A protein surface built from β-strands and their flanking loops sets a mixed chemical problem: a binder must cover exposed nonpolar side chains while accommodating the polar groups between them. Here the surface belongs to a fimbrial outer membrane usher protein from the Klebsiella/Raoultella group, possibly a single domain of it. All structures are computed, and every effect on binding is an estimate that no experiment has checked.

Target sequence: MQNNVTIMARQANSQPLPFAASIFDPSGKEIGVVGQGSMMFISDASVQHATVKWSGGQCTVELGKAKSKERVCR

The starting binder is a nanobody, numbered sequentially along its chain: EVQLVESGGGLVQPGGSLRLSCAASGYTFGLFMQGWYRQAPGKGREFVAAILRRGSTLYADSVKGRFTISRDNSKNTVYLQMNSLRAEDTAVYYCAAGSREDGNKPYWGQGTQVTVSS

Predicted starting complex, target first:
């Protein structure tokens, strides 16, 4: 059974994450996608961080602690 | 230019099934068929299902176990098999795609109505 999670995150400059950007775990495995409203849809919540990649760049979101409703992708 | 066209919606009784299709046409280079969202009357658009570039799938909790997303890359088409439909599944269903060439610009279809009613 997948442990799906939904996480809202924005880039450090406050811009939303690009729609349909791919989300990767630390090993480079694709675990999710960015949807509407800067929402990250992720199939594996056990990882400590995830990398969001798109044609114009990438950034990393920390996943280890879920205190914040909105996180920053640096 | 890319156009996304949904089909397969309709009126169905509770417990019934429908299969939605979404086909992309036009300039599809770099296009990624992401998945499905839906919008019920008076509500915002919500995530339903996604299929990742490598084929893994994600579902909203409300549809998990009842809906199955699949993709045919040779046809630039994404499907949503909807089983065990409930009244709360009534919505306009939209397919969504992104393009790497346009900085992950979102593309949306115009939607197909699904109505689940006795």
């Amino acid at each position: 059974m997948q442990n799906n999670v939904t996480i809202m995150a924005r880039q450090a400059n406050s811009q939303p994450l690009p729609f349909a950007a791919s989300i990767f775990d630390p090993s480079g495995k694709e675990i999710g996608v960015v949807g509407q409203g800067s929402m990250m849809f992720i199939s594996d919540a056990s990882v400590q961080h995830a990398t969001v990649k798109w044609s114009g760049g990438q950034c990393t979101v920390e996943l280890g602690k879920a205190k914040s409703k909105e996180r920053v992708c640096r | 230019e890319v156009q996304l066209v949904e089909s397969g919606g309709g009126l169905v009784q509770p417990g019934g099934s429908l299969r939605l299709s979404c086909a992309a046409s036009g300039y599809t280079f770099g296009l990624f068929m992401q998945g499905w969202y839906r919008q019920a009357p008076g509500k915002g658009r919500e995530f339903v299902a996604a299929i990742l570039r490598r084929g893994s799938t994600l579902y909203a909790d409300s549809v998990k176990g009842r809906f199955t997303i699949s993709r045919d890359n040779s046809k630039n088409t994404v499907y949503l098999q909807m089983n065990s439909l409930r009244a709360e599944d009534t919505a306009v269903y939209y397919c969504a795609a992104g393009s790497r060439e346009d900085g992950n610009k979102p593309y949306w279809g115009q939607g197909t109505q699904v109505t689940v009613s006795s």

The first mutant has aspartate in place of the binder's Leu58, a CDR2 residue that rests against target Phe41 and Ser43. Upon this change, the complex is predicted to form far less readily. No reliable pose emerges, probably because a carboxylate is costly to bury beside an aromatic ring. The starting design stays.

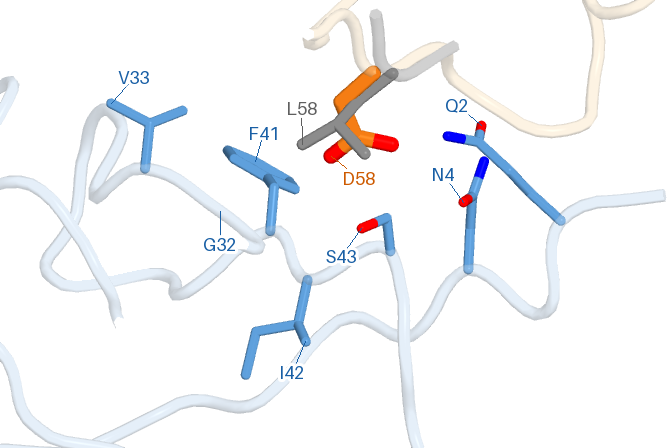
Aspartate in place of Leu58, laid onto the earlier pose near target Phe41 and Ser43, with the old side chain gray, the new one orange and target residues blue. Only one of the repeated predictions is pictured each time, with dashes for its possible hydrogen bonds; the description keeps to bonds found in a majority of the models.

Next comes aspartate in place of Ser56, a CDR2 residue with no lasting target contact. Introduced into the starting design, it produces a predicted gain in binding. Asp56 meets target Ser43 and the pose shifts: framework residues Tyr37, Arg45 and Glu46 reach target Ala20, Phe19 and Gln36, respectively, while binder Gln34 loses its hydrogen bond to target Val34. The benefit may owe as much to this reseating as to the aspartate's own contact. This becomes the best design so far.

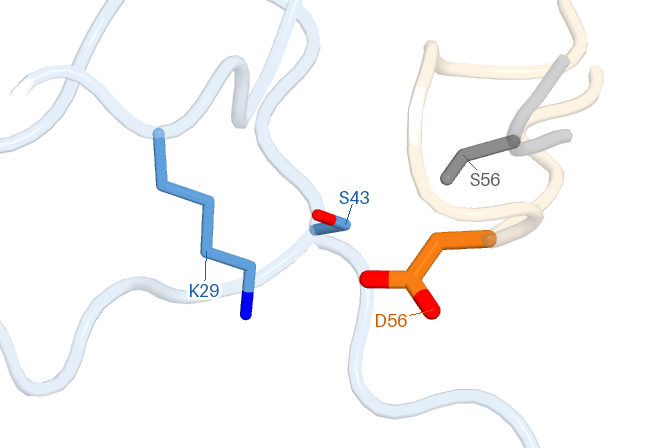
Aspartate in place of Ser56, with target Lys29 and Ser43.

Binder Leu58 now lies among target Asn4, Gly32, Phe41, Ile42 and Ser43. Benchmarked against the best design so far, a mutant with arginine in its place ranks far lower for predicted binding and is dropped. It has no dependable pose, which suggests that a long, charged side chain suits this partly nonpolar patch poorly.

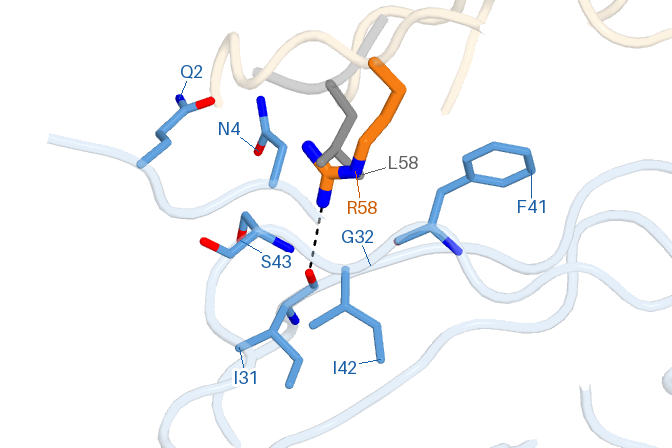
Arginine in place of Leu58, with target Asn4, Gly32, Phe41, Ile42 and Ser43.

The next mutant pairs glycine in place of Leu52 with glutamate in place of Gly103. The CDR2 leucine covers target Glu30, Ile31 and Gly32, while the CDR3 glycine grazes target Trp54 and Ser55. So changed, the binder is expected to hold the target far less strongly, and no convincing pose appears. Lost packing or crowding by the glutamate could be responsible. Neither change is kept.

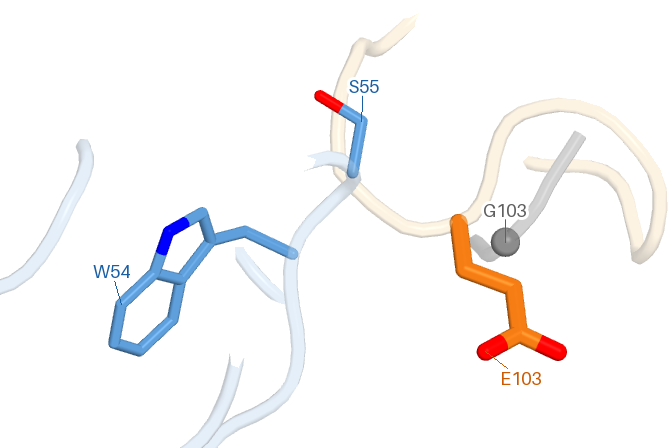
Glutamate in place of Gly103, laid onto the earlier pose beside target Trp54 and Ser55.

Phenylalanine now goes in place of both Gln34, which touches target Val33 from CDR1, and Arg54, which sits in CDR2 against the like charge of target Lys29. The computed estimate is that this pair weakens binding. Binder Phe34 finds no stable partner, Phe54 only brushes target Glu30, and Leu52 slips off that glutamate. Any relief of repulsion seems outweighed, and both changes are dropped.

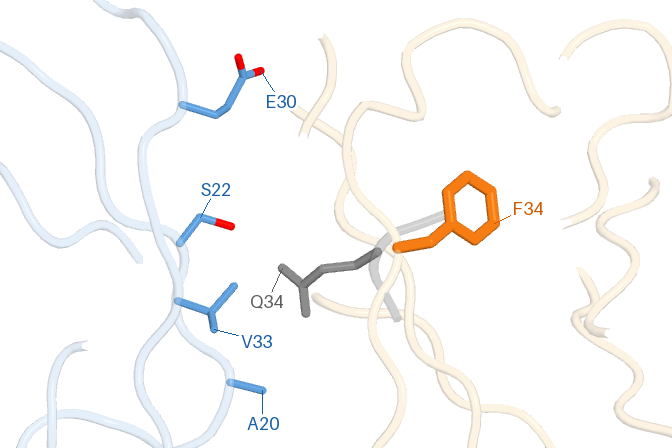
Phenylalanine in place of Gln34, with target Ala20, Ser22, Glu30 and Val33.

Histidine in place of Arg53 alters a CDR2 residue that holds target Glu30 through a salt bridge and a backbone hydrogen bond. This mutant is modelled to associate less readily and is set aside. His53 keeps the backbone bond and adds one to target Ser22, but the salt bridge goes and the pose moves, taking binder Tyr37 and Arg45 off target Phe19. That disturbed packing may matter more than the charge.

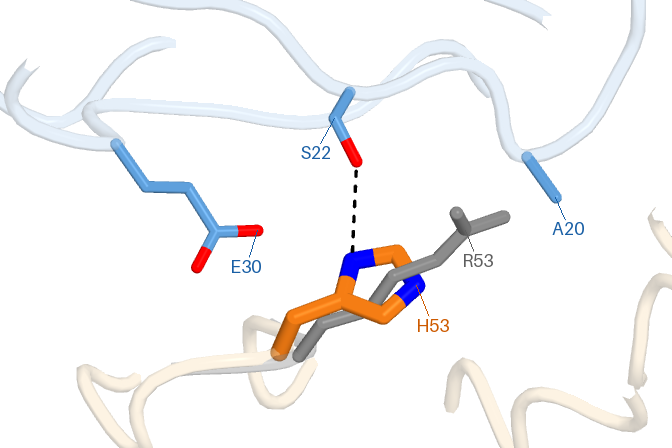
Histidine in place of Arg53 near target Ser22 and Glu30, with the old binder laid onto the new pose.

Threonine in place of Arg53 comes with phenylalanine in place of Leu58, changing the binder's contacts with target Glu30 and the Phe41 patch. Upon these changes, the complex is predicted to form about as readily. In a different pose, Thr53 has no persistent contact, while Phe58 lies against target Asn4, Val5, Phe41 and Ile42. A ring may preserve the nonpolar cover that leucine provides. The best design so far stands.

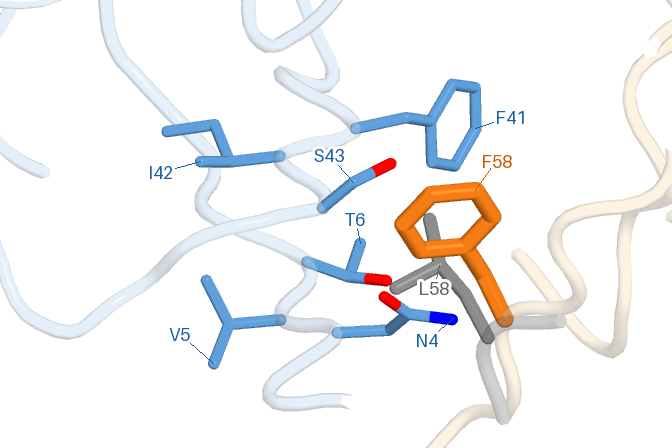
Phenylalanine in place of Leu58 near target Asn4, Val5, Phe41 and Ile42, with the old binder laid onto the new pose.

In CDR3, threonine goes in place of Gly98, which has no regular contact, and phenylalanine in place of Asn104, which touches target Phe24. Together they produce a gain in predicted binding. Thr98 hydrogen-bonds to target Ser22, and Phe104 spreads across target Phe24, Lys53 and Trp54. Pairing hydroxyl with hydroxyl and ring with rings makes chemical sense, though the credit cannot be divided. Both changes are carried forward.

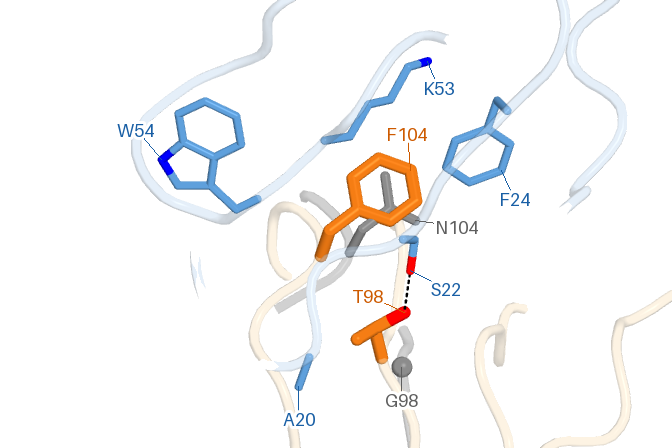
Threonine in place of Gly98 and phenylalanine in place of Asn104, with target Ser22, Phe24, Lys53 and Trp54.

In CDR1, binder Phe32 now leans on target Phe24 and Glu30. A mutant with tryptophan in its place ranks about equally for predicted binding. The larger ring only skims Glu30, and binder Met33 loses contacts, but Gln34 gains a hydrogen bond to the backbone of target Ala20. These shifts may cancel, and phenylalanine stays.

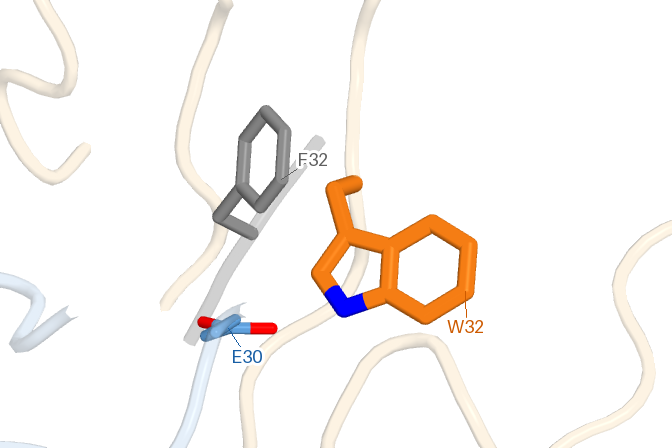
Tryptophan in place of Phe32 beside target Glu30, with the old binder laid onto the new pose.

Tyrosine in place of Ala50 enlarges a CDR2 residue that scarcely reaches target Val33. With it, the binder is expected to bind less strongly. Tyr50 does contact Val33, but binder Met33 loses its packing and its backbone bond to target Glu30, and binder Arg100 approaches the like-charged target Lys53. The ring probably needs more room than is available, so alanine remains.

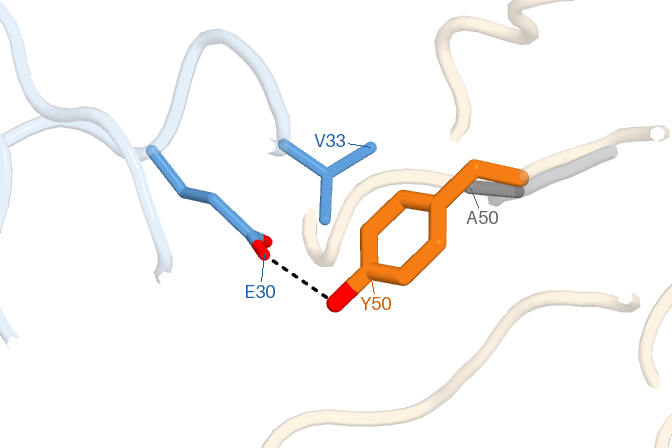
Tyrosine in place of Ala50, with target Glu30 and Val33.

Serine in place of Leu52 and histidine in place of Leu58 replace the binder's leucines over target Glu30 to Gly32 and around target Phe41. The prediction is that this greatly weakens binding. No trustworthy pose is found, plausibly because both patches lose nonpolar cover at once. The leucines stay.

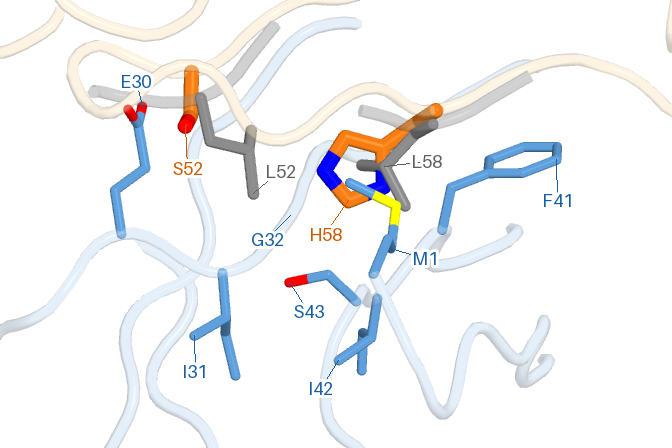
Serine in place of Leu52 and histidine in place of Leu58, with target Glu30, Ile31, Gly32, Phe41 and Ser43.

Tyrosine in place of Leu52 changes only the binder residue over target Glu30, Ile31 and Gly32. This mutant is modelled to associate far less readily and is discarded. It also lacks a settled pose, suggesting that this spot depends on leucine's size and shape as well as its hydrophobicity.

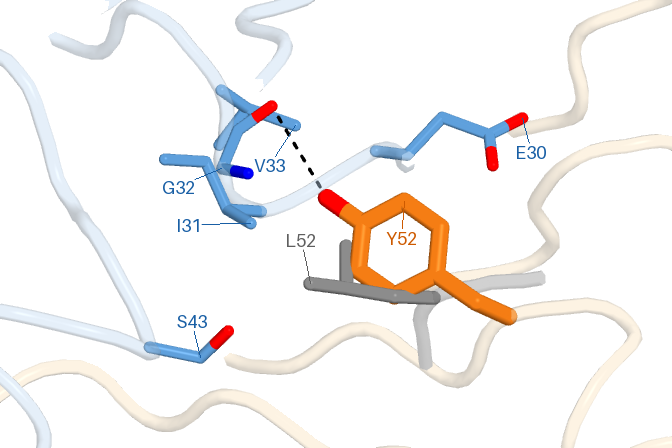
Tyrosine in place of Leu52, with target Glu30, Ile31, Gly32 and Val33.

Glycine in place of Met33 removes a CDR1 side chain that touches target Ala20 and Val33, at a position whose backbone bonds to target Glu30. Upon this change, the complex is predicted to form more readily. The backbone bond survives, while binder Tyr37 and Ala50 take over the contacts with Ala20 and Val33. Removing bulk may let the surfaces settle closer. This is now the best design so far.

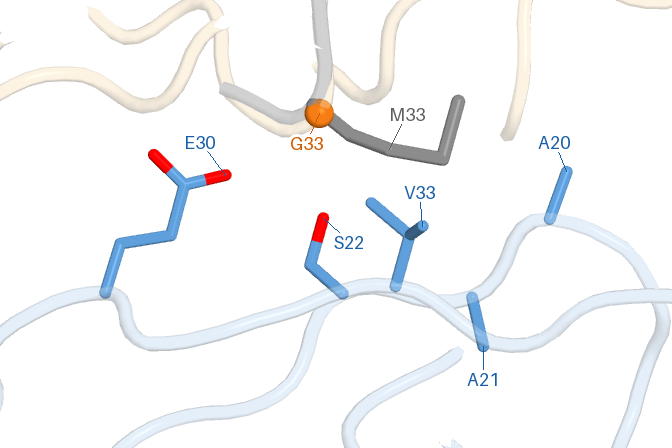
Glycine in place of Met33, with target Ala20, Ser22, Glu30 and Val33.

Alanine in place of Leu58 is combined with isoleucine in place of Tyr59, trimming the binder's residue in the target Phe41 patch and changing a neighbor that just reaches that ring. The pair produces a predicted loss in binding and is dropped. Ile59 gains a backbone bond to target Asn4, but Ala58 retains only Phe41, and binder Asp56 leaves target Ser43. A methyl group is probably too small for the patch.

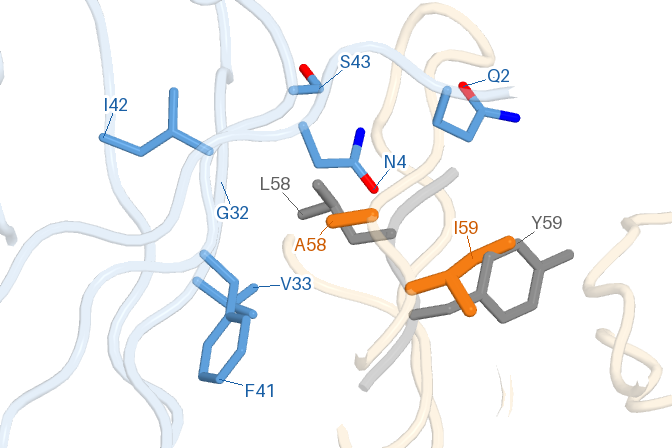
Alanine in place of Leu58 and isoleucine in place of Tyr59, with target Asn4, Phe41 and Ser43.

Glutamate in place of Leu58 puts an acid of similar length into the same patch. Compared with the best design so far, this mutant ranks far lower for predicted binding and is not kept. Glu58 touches only target Phe41. As with aspartate and arginine, burying a charge is the likely difficulty.

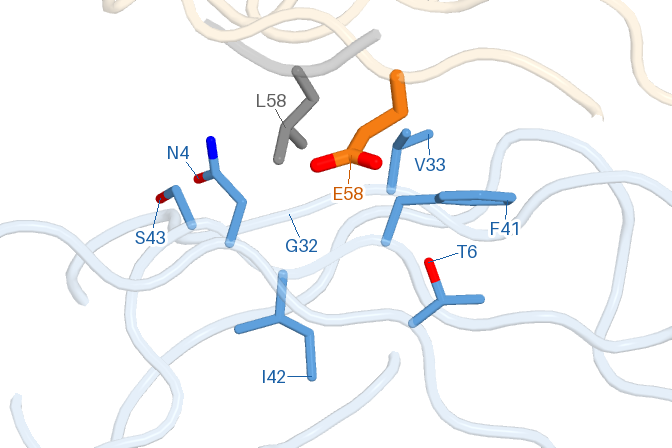
Glutamate in place of Leu58, with target Asn4, Gly32, Phe41, Ile42 and Ser43.

Glycine in place of Thr57 comes with methionine in place of Thr98. The first threonine bonds through its CDR2 backbone to target Gln2 and Asn4, and the second bonds to target Ser22. So changed, the binder is expected to bind less strongly. Gly57 hardly touches Asn4, Met98 trades the hydrogen bond for packing on target Ala21 and Trp54, and binder Asp56 loses target Ser43. A looser CDR2 or the missing hydroxyl at 98 could explain it, and both threonines stay.

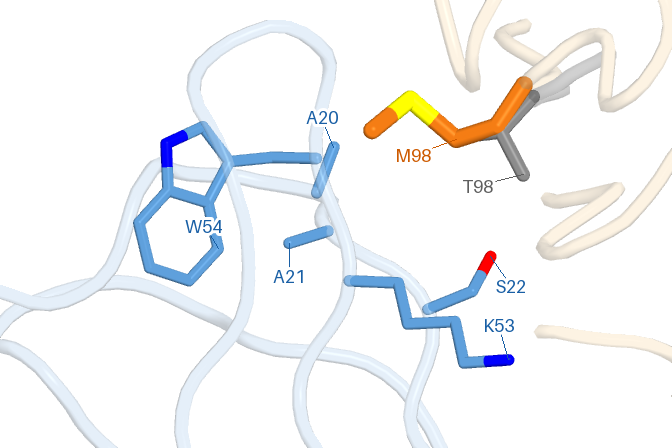
Methionine in place of Thr98, with target Ala21, Ser22 and Trp54.

Alanine in place of Gly55 adds a methyl where CDR2 grazes target Gln2. The computed estimate is that binding is essentially unchanged. The contact remains marginal, so the methyl apparently has little to act on, and glycine is retained.

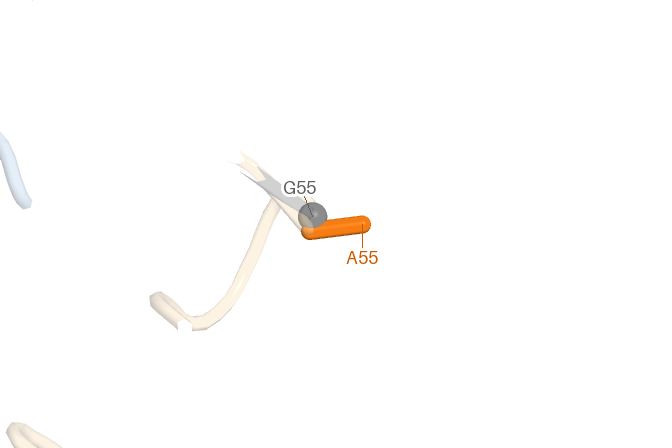
Alanine in place of Gly55, with no target residue near enough to be drawn.

Serine in place of Arg53 shortens a binder residue that by now holds target Glu30 only through its backbone. This mutant is modelled to associate about as readily. Ser53 keeps that bond and adds another to Glu30, suggesting that the positive charge is dispensable here. The change is not carried forward.

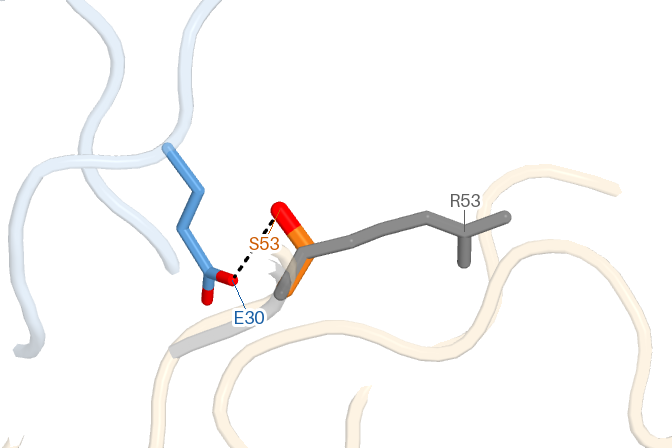
Serine in place of Arg53, with target Glu30.

The best design overall carries glycine in place of Met33, aspartate in place of Ser56, threonine in place of Gly98 and phenylalanine in place of Asn104. It has a confidently modelled interface and is predicted to bind far better than the starting design.

Final sequence: EVQLVESGGGLVQPGGSLRLSCAASGYTFGLFGQGWYRQAPGKGREFVAAILRRGDTLYADSVKGRFTISRDNSKNTVYLQMNSLRAEDTAVYYCAATSREDGFKPYWGQGTQVTVSS

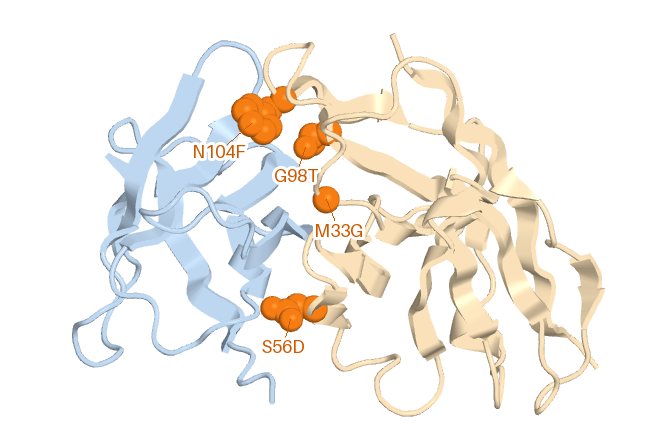
The whole final complex, with the target pale blue, the binder pale orange and side chains that differ from the start as orange spheres.

For this target, the predictions favor leucine at binder position 52, over target Glu30 to Gly32, and a sizeable nonpolar residue at 58, beside target Phe41 and Ile42. Leucine serves at 58, and phenylalanine is tolerated in one paired change. They also favor aspartate at 56 near target Ser43, and threonine at 98 together with phenylalanine at 104, facing target Ser22, Phe24 and Trp54. Small residues at binder positions 33 and 50 appear to let the framework lie close, with Tyr37, Arg45 and Trp108 covering target Phe19 and Phe47 covering target Val33 and Phe41. Backbone bonds from binder positions 33, 53 and 57 complete the modelled interface, and there is some latitude in the side chains at 32, 53 and 55. The predictions argue against either charge at 58, tyrosine at 50 or 52, histidine at 53, and paired changes that strip away either leucine's nonpolar bulk.